# Reshaping a nanobody against a STAS domain-containing protein

The target, a STAS domain-containing protein: MVQYLNQQLVVSGKIDFENAEQQYQAGLAIIKKQQSFPLVVDLTELEHGSTLALAVLVQWLRETPKNTGLHFKNVPEKMLKIIQACHLQDDLQMI

The starting nanobody: QVQLVESGGGSVQAGGSLRLSCAASGNTSSIIVIGWFRQGPGKEREGVASINFLIDRIYYTDSVKGRFTISQDNAKNTIYLQMNSLKPEDTAMYFCAGIGKGELESLEEDFFSYWGRGTQVTVSS

Folding the sequences together gives this model.
Amino acid sequence: MVQYLNQQLVVSGKIDFENAEQQYQAGLAIIKKQQSFPLVVDLTELEHGSTLALAVLVQWLRETPKNTGLHFKNVPEKMLKIIQACHLQDDLQMI
Amino acid sequence: QVQLVESGGGSVQAGGSLRLSCAASGNTSSIIVIGWFRQGPGKEREGVASINFLIDRIYYTDSVKGRFTISQDNAKNTIYLQMNSLKPEDTAMYFCAGIGKGELESLEEDFFSYWGRGTQVTVSS
Repeated sequence: MVQYLNQQLVVSGKIDFENAEQQYQAGLAIIKKQQSFPLVVDLTELEHGSTLALAVLVQWLRETPKNTGLHFKNVPEKMLKIIQACHLQDDLQMI
Repeated sequence: QVQLVESGGGSVQAGGSLRLSCAASGNTSSIIVIGWFRQGPGKEREGVASINFLIDRIYYTDSVKGRFTISQDNAKNTIYLQMNSLKPEDTAMYFCAGIGKGELESLEEDFFSYWGRGTQVTVSS
């Protein structure tokens, strides 16, 4: 589930092949309403990292100015390992 | 599923060049990374170079920077590794490997899910 709470994009639950497009569009709608960047993306309640979930996060990032408008908070341990394997550490601002 | 096939290996003298190819077939739109790995005699397998299609990022390990170059031919679904200024320590079996989009925890534990069979590169003094 993707929500706008406390001026942050909050991701909860899992991202799977059945919901990935819907979750992407929900987050994109929030991003499109932003008047300024960066927008914090809170991953505390993301149930587990996956390469599909990473693809959604990066697709959101690419919709921001210069691919720099998202800061990712509380990235899950498995997602950190996937980011490392994909060599995206310098492309994803983690806080 | 995806299949990866390497080619272009062989023997060269130090200072020589080789170009490796990694041809992808099957559900190639699901691939987010193609990487090159190598395993030398008695050594562990190591990453050499990769391309990330999500944000068009190319990575090289320090020992090959400036000598190796990734390029691609999207019309042929092929990734190339141009290896210049080859050294004896570059002797290894070279593999191309791929990360696909996945949702299952068991698949998440195996980040590179697709592997070619490898092509031998031998660099003599």

The site combines helical stretches of the target, around Thr51 to Arg62 and Lys78 to Cys86, with loops carrying Phe17, His48, His87 and Asp91. Numbering is sequential along each chain, not by an antibody scheme. All structures and binding effects here are computed, not measured. Changes are always in the binder, and each mutant is compared with the parent sequence, the best design so far.

## 1. Positions 99, 103 and 111

The first mutant changes Ile99 to Leu, Glu103 to Arg and Phe111 to Thr, all in CDR3. Ile99 rests on target Thr51 and Ala85, and Phe111 on Lys81, Ile82 and Ala85. Glu103 lies against target Asp16, despite their like charges, and Phe17, whose backbone it hydrogen-bonds.

Together these changes make predicted binding far worse, and no reliable pose emerges. Arg might seem a natural partner for Asp16, but with several contacts disturbed at once it cannot be judged alone.

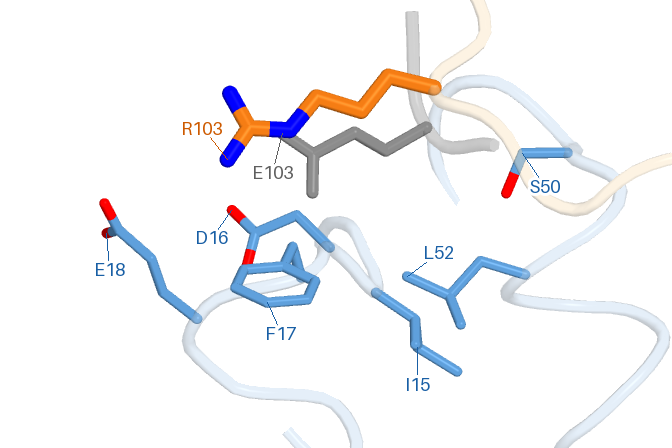
Glu103 to Arg near target Asp16 and Phe17, with the old side chain gray, the new one orange and target residues blue. Throughout, dashed lines are the polar contacts of just the one model drawn; the description keeps to bonds found in a majority of the models.

## 2. Positions 50 and 108

Binder Ser50 to His comes with Glu108 to Trp. The serine, in CDR2, only brushes target His87, and Glu108 has no lasting partner.

One would expect this mutant to bind much more weakly, and its placement is uncertain. The old contacts do not explain this, though both replacements may be too bulky.

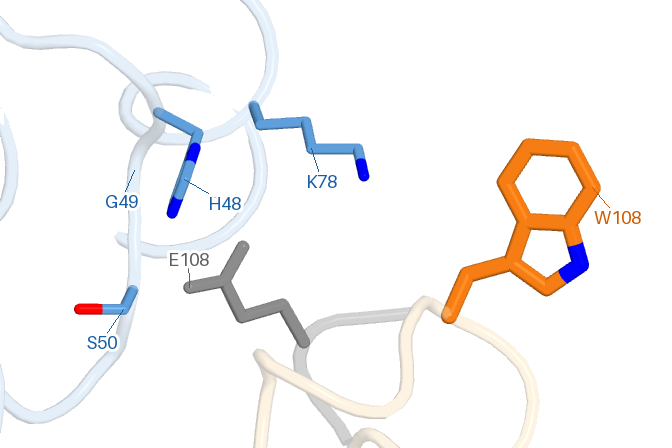
Glu108 to Trp, overlaid on the parent's pose near target His48 and Lys78.

## 3. Positions 59 and 99

Next are Tyr59 to Phe and Ile99 to Ala. Tyr59 leans on target His87, while Ile99 bridges Thr51 and Ala85.

The pair sharply reduces predicted binding, leaving no convincing pose. Ala probably cannot fill the space between the target helices, though the missing tyrosine hydroxyl could also matter.

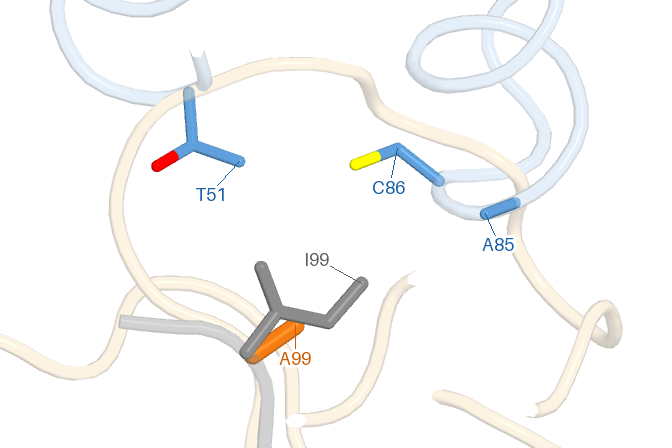
Ile99 to Ala, overlaid on the parent's pose beside target Thr51, Ala85 and Cys86.

## 4. Positions 55 and 103

This mutant takes Ile55 to Trp and Glu103 to Asn. Ile55 touches target Asn67 and Asp91, and Glu103 sits against Asp16 and Phe17.

The computed verdict is much worse binding, without a dependable pose. Trp may crowd the interface, or Asn may fall short of the Phe17 backbone.

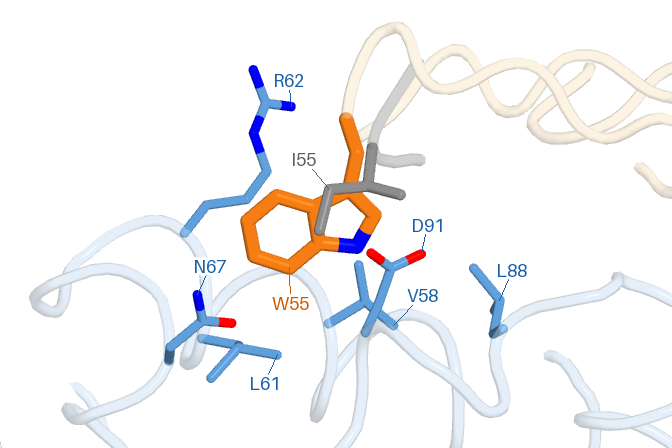
Ile55 to Trp near target Arg62, Asn67 and Asp91.

## 5. Positions 105 and 110

Here the changes are Glu105 to Asp and Asp110 to Glu. Glu105 grazes target His48 and Lys78; Asp110 makes no consistent contact.

Following these swaps, the modelled complex shows improved binding, and the mutant becomes the parent sequence. Asp105 lightly touches target Gly49, Thr51 and Lys78, while Glu110 stays uninvolved. Such faint contacts do not account for the gain.

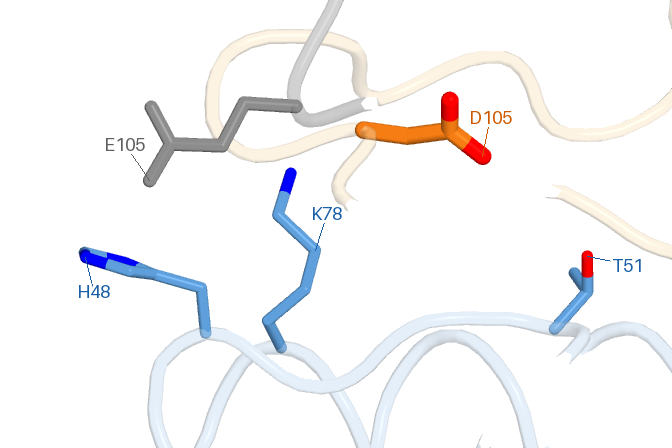
Glu105 to Asp beside target His48, Thr51 and Lys78.

## 6. Positions 53 and 54

In CDR2, the changes are Phe53 to Ile and Leu54 to Gly. Phe53 skims target Arg62. Binder Leu54 nestles against target Ala55 and Val58, its backbone hydrogen-bonded to Arg62.

These make the binder far worse by prediction. Gly54 keeps the backbone bond but loses the packing, and Ile53 finds no regular partner. Binder Asn52 also loses its bond to target Cys86, and Ile99 leaves Ala85. Removing a hydrophobic anchor is the likeliest cause.

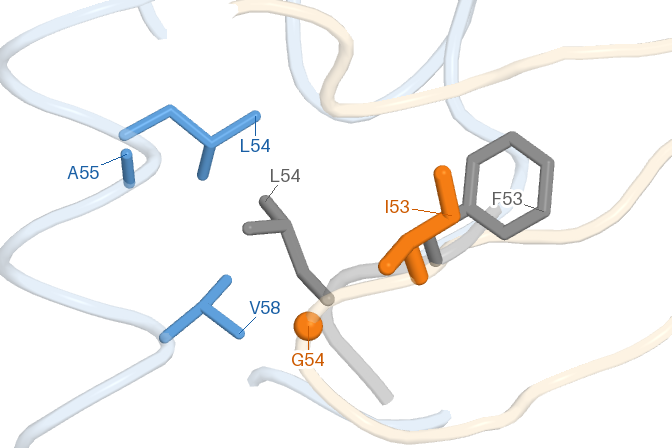
Leu54 to Gly and Phe53 to Ile, facing the target's Leu54, Ala55 and Val58.

## 7. Positions 52, 105 and 111

This mutant combines Asn52 to Tyr, Asp105 to Asn and Phe111 to Gln. Asn52 bonds to the target's Cys86 backbone and touches Leu88. Asp105 has only its light contacts, and Phe111 covers target Lys78, Lys81, Ile82 and Ala85.

We would expect much weaker binding, and no pose is trustworthy. Tyr may be too large, and polar Gln a poor match for Ile82 and Ala85.

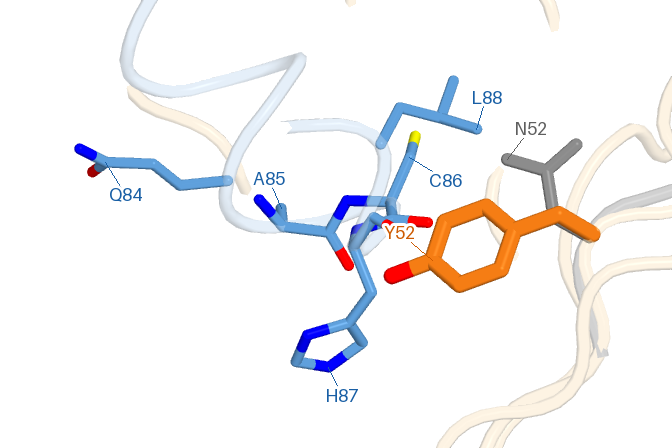
Asn52 to Tyr, overlaid on the parent's pose near target Cys86, His87 and Leu88.

## 8. Positions 102, 104 and 109

Now come Gly102 to Ser, Leu104 to Glu and Glu109 to Asp. The Gly102 backbone hydrogen-bonds to target Ser50, Thr51 and Leu52. Leu104 grazes the target's Ser50, and Glu109 pairs with Lys81.

The combination boosts predicted binding and is carried forward. Ser102 retains the backbone bonds, and Glu104 still only grazes. Asp109 forms salt bridges with both target Lys78 and Lys81, while Asp105 settles against His48. Better pairing with the lysines plausibly helps, although no change is tested alone.

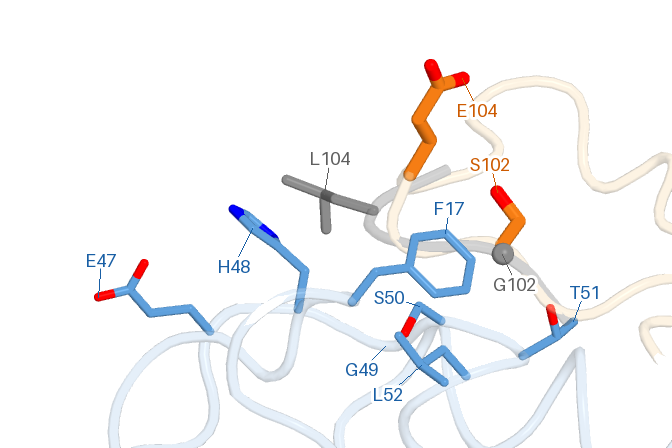
Gly102 to Ser and Leu104 to Glu near target Phe17 and the Glu47 to Leu52 stretch.

## 9. Positions 100 and 108

Gly100 to Ala is paired with Glu108 to Gly. The Gly100 backbone bonds to target Thr51, and Glu108 has no fixed partner.

The predicted verdict is about steady, so the parent sequence stays. Ala100 preserves the bond and Gly108 remains free, which probably explains the tolerance, though binder Ser106 and Phe111 lose contact with target Lys78 and Ala85, respectively.

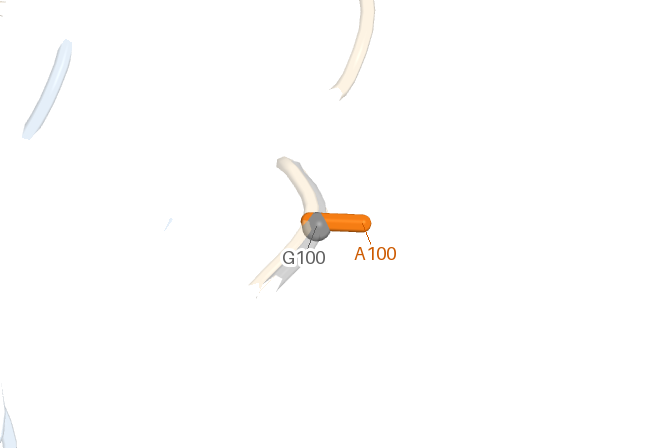
Gly100 to Ala, with no target residue near enough to draw.

## 10. Positions 33 and 106

The changes are Val33 to Leu, in CDR1, and Ser106 to Tyr. Val33 touches target Cys86, and the Ser106 backbone bonds to Lys78.

Afterward, the modelled complex shows badly impaired binding. Leu33 still meets Cys86, but Tyr106 trades the bond for packing on target Ile82. Binder Asn52, Ile55 and Asp105 also lose contacts, suggesting that the loops shift.

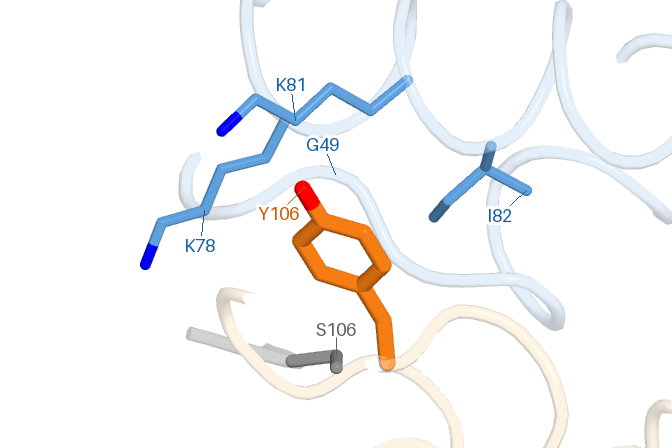
Ser106 to Tyr among target Gly49, Lys78, Lys81 and Ile82.

## 11. Positions 57, 59 and 106

This mutant has Arg57 to Gln, Tyr59 to Trp and Ser106 to Asp. Arg57 forms a salt bridge with target Asp91, Tyr59 rests on His87, and Ser106 bonds to Lys78.

Predicted binding is little different, and the parent sequence is retained. Gln57 hydrogen-bonds to Asp91, Trp59 covers His87, and Asp106 keeps the backbone bond. Each seemingly does its predecessor's job, though Ile55 slips off target Val58 and Asn67.

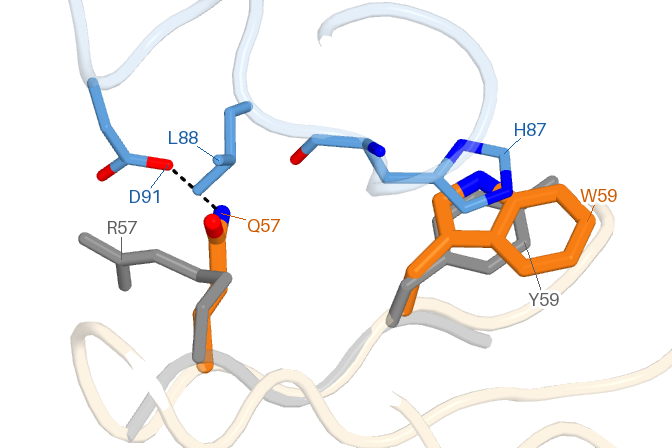
Arg57 to Gln and Tyr59 to Trp beside target His87, Leu88 and Asp91.

## 12. Positions 52, 102 and 111

Here we have Asn52 to Val, Ser102 to Glu and Phe111 to Trp. Asn52 touches target Leu88, Ser102 bonds to the stretch from Ser50 to Leu52, and Phe111 spans Lys78 to Ala85.

One would expect a much looser complex. Glu102 keeps the backbone bonds, but Val52 moves to target His87 and Trp111 loses Ala85. Binder Ser50 and Tyr59 gain bonds to His87, while Ile55 and Ser106 lose contacts, so the binder may be sitting differently.

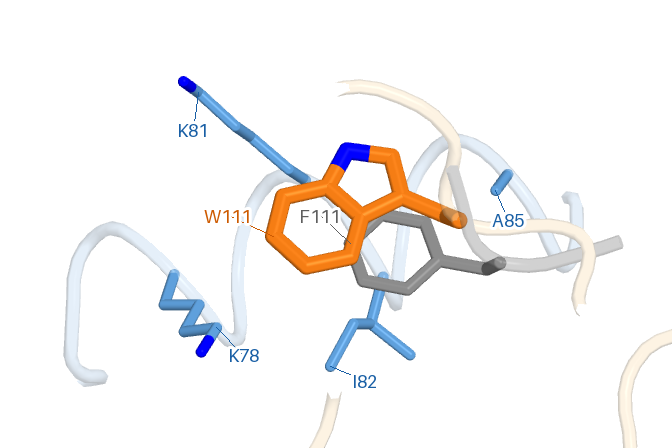
Phe111 to Trp against target Lys78, Lys81, Ile82 and Ala85.

## 13. Positions 52 and 105

Asn52 to Trp accompanies Asp105 to Pro. The old residues rest on target Leu88 and His48, respectively.

These changes greatly reduce predicted binding, and the pose is unresolved. Trp, like Tyr earlier, may not fit, and Pro could distort CDR3.

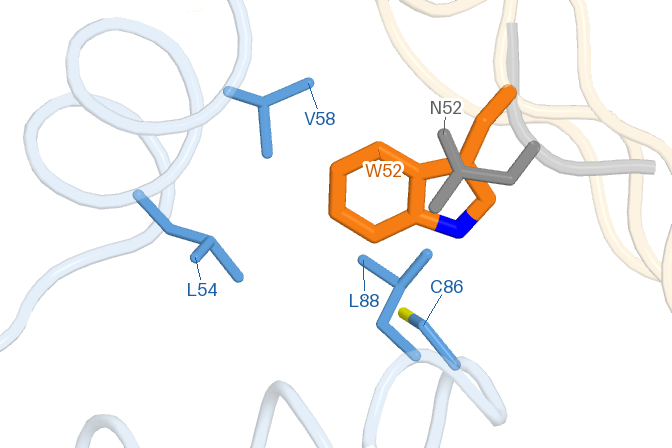
Asn52 to Trp near the target's Leu54, Val58, Cys86 and Leu88.

## 14. Positions 52, 106 and 111

This mutant carries Asn52 to Leu, Ser106 to Gly and Phe111 to Tyr. In the parent sequence these meet target Leu88, Lys78 and the Lys78 to Ala85 helix, respectively.

The computed verdict is worsened binding. Leu52 holds Leu88, but Gly106 switches its backbone bond to target Gly49 and Tyr111 keeps only Ala85. Binder Asp109 also loses Lys78. A weaker grip on that helix probably outweighs gains elsewhere.

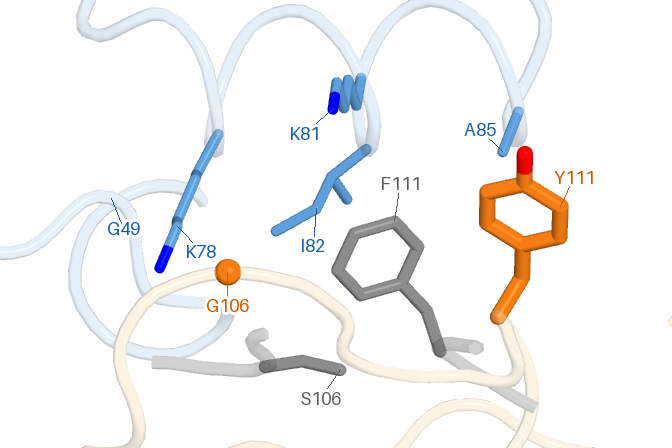
Phe111 to Tyr and Ser106 to Gly near target Gly49, Lys78 and Ala85.

## 15. Positions 33 and 111

The changes are Val33 to His and Phe111 to Pro. Val33 sits on target Cys86, and Phe111 on Lys78, Lys81, Ile82 and Ala85.

With both, the modelled complex shows improved binding, and this becomes the parent sequence. His33 keeps Cys86, while Pro111 touches just Ile82 and Ala85. Binder Arg57 gains target Leu88, and Ile55 leaves Asn67. Proline may stiffen CDR3 while keeping its nonpolar contacts, but His33 could equally contribute.

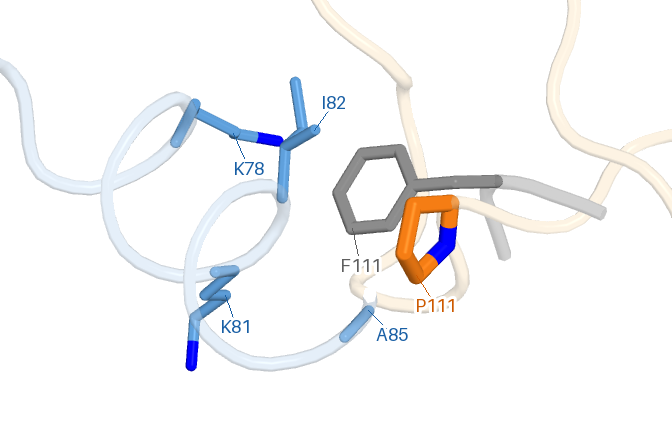
Phe111 to Pro beside target Lys78, Lys81, Ile82 and Ala85.

## 16. Positions 56, 102 and 106

This mutant takes Asp56 to Asn, Ser102 to Arg and Ser106 to Arg. Asp56 forms a salt bridge with target Arg62, and both serines bond through their backbones.

Predicted binding is about the same, so the parent sequence stands. Asn56 gives up the bridge, but both arginines keep the backbone bonds. New contacts from binder Glu103 and Glu104 may offset losses at Asp56, Ile32 and Asp105.

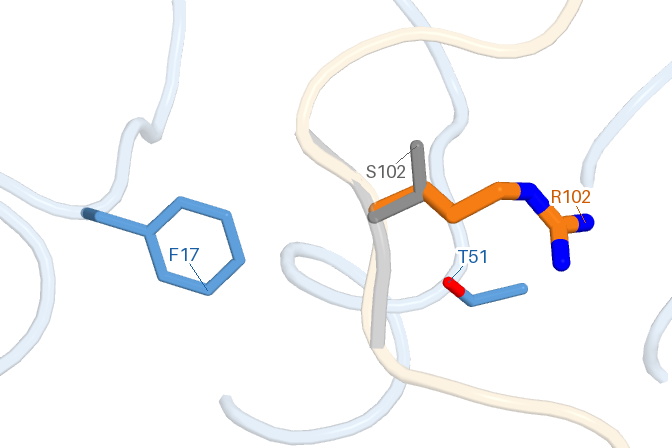
Ser102 to Arg near target Phe17 and Thr51.

## What the predictions favor

The best design is mutant 15, which includes the changes from mutants 5 and 8. It has a confidently modelled interface and is predicted to bind far better than the start.

Its sequence: QVQLVESGGGSVQAGGSLRLSCAASGNTSSIIHIGWFRQGPGKEREGVASINFLIDRIYYTDSVKGRFTISQDNAKNTIYLQMNSLKPEDTAMYFCAGIGKSEEDSLEDEPFSYWGRGTQVTVSS

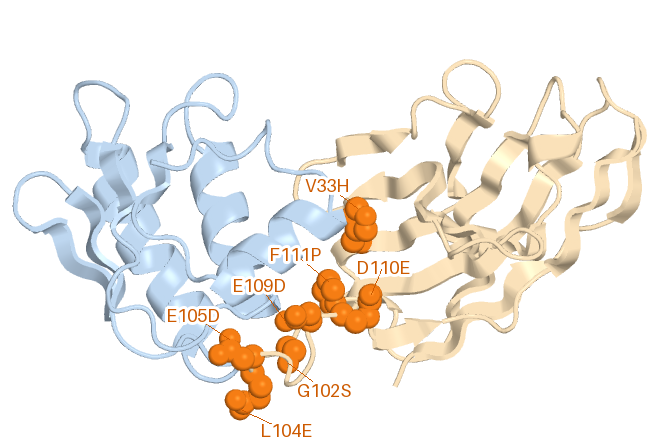
The final complex, with target pale blue, binder pale orange and side chains differing from the start as orange spheres.

The predictions favor nonpolar side chains on the target helices: binder Leu54 on Ala55 and Val58, Ile32 and Ile99 on Thr51, and Pro111 on Ile82 and Ala85. Nearby, His33 covers target Cys86, and an aromatic at 59 covers His87. Binder positions 100, 102 and 106 bond through their backbones and accept some side-chain variation.

Charge pairing surrounds this core, with binder Asp109 facing target Lys81, Glu104 facing Lys14, Asp56 facing Arg62 and Arg57 facing Asp91, though the last two bridges appear dispensable. Short, acidic Asp105 suits the space by target His48 and Lys78.

With the caveat that changes always come in groups, the predictions favor keeping binder Asn52, Ile99 and Glu103. They argue against stripping the side chain from 54, placing Thr, Gln, Tyr or Trp at 111, or adding bulky rings at 50, 52, 55, 106 or 108.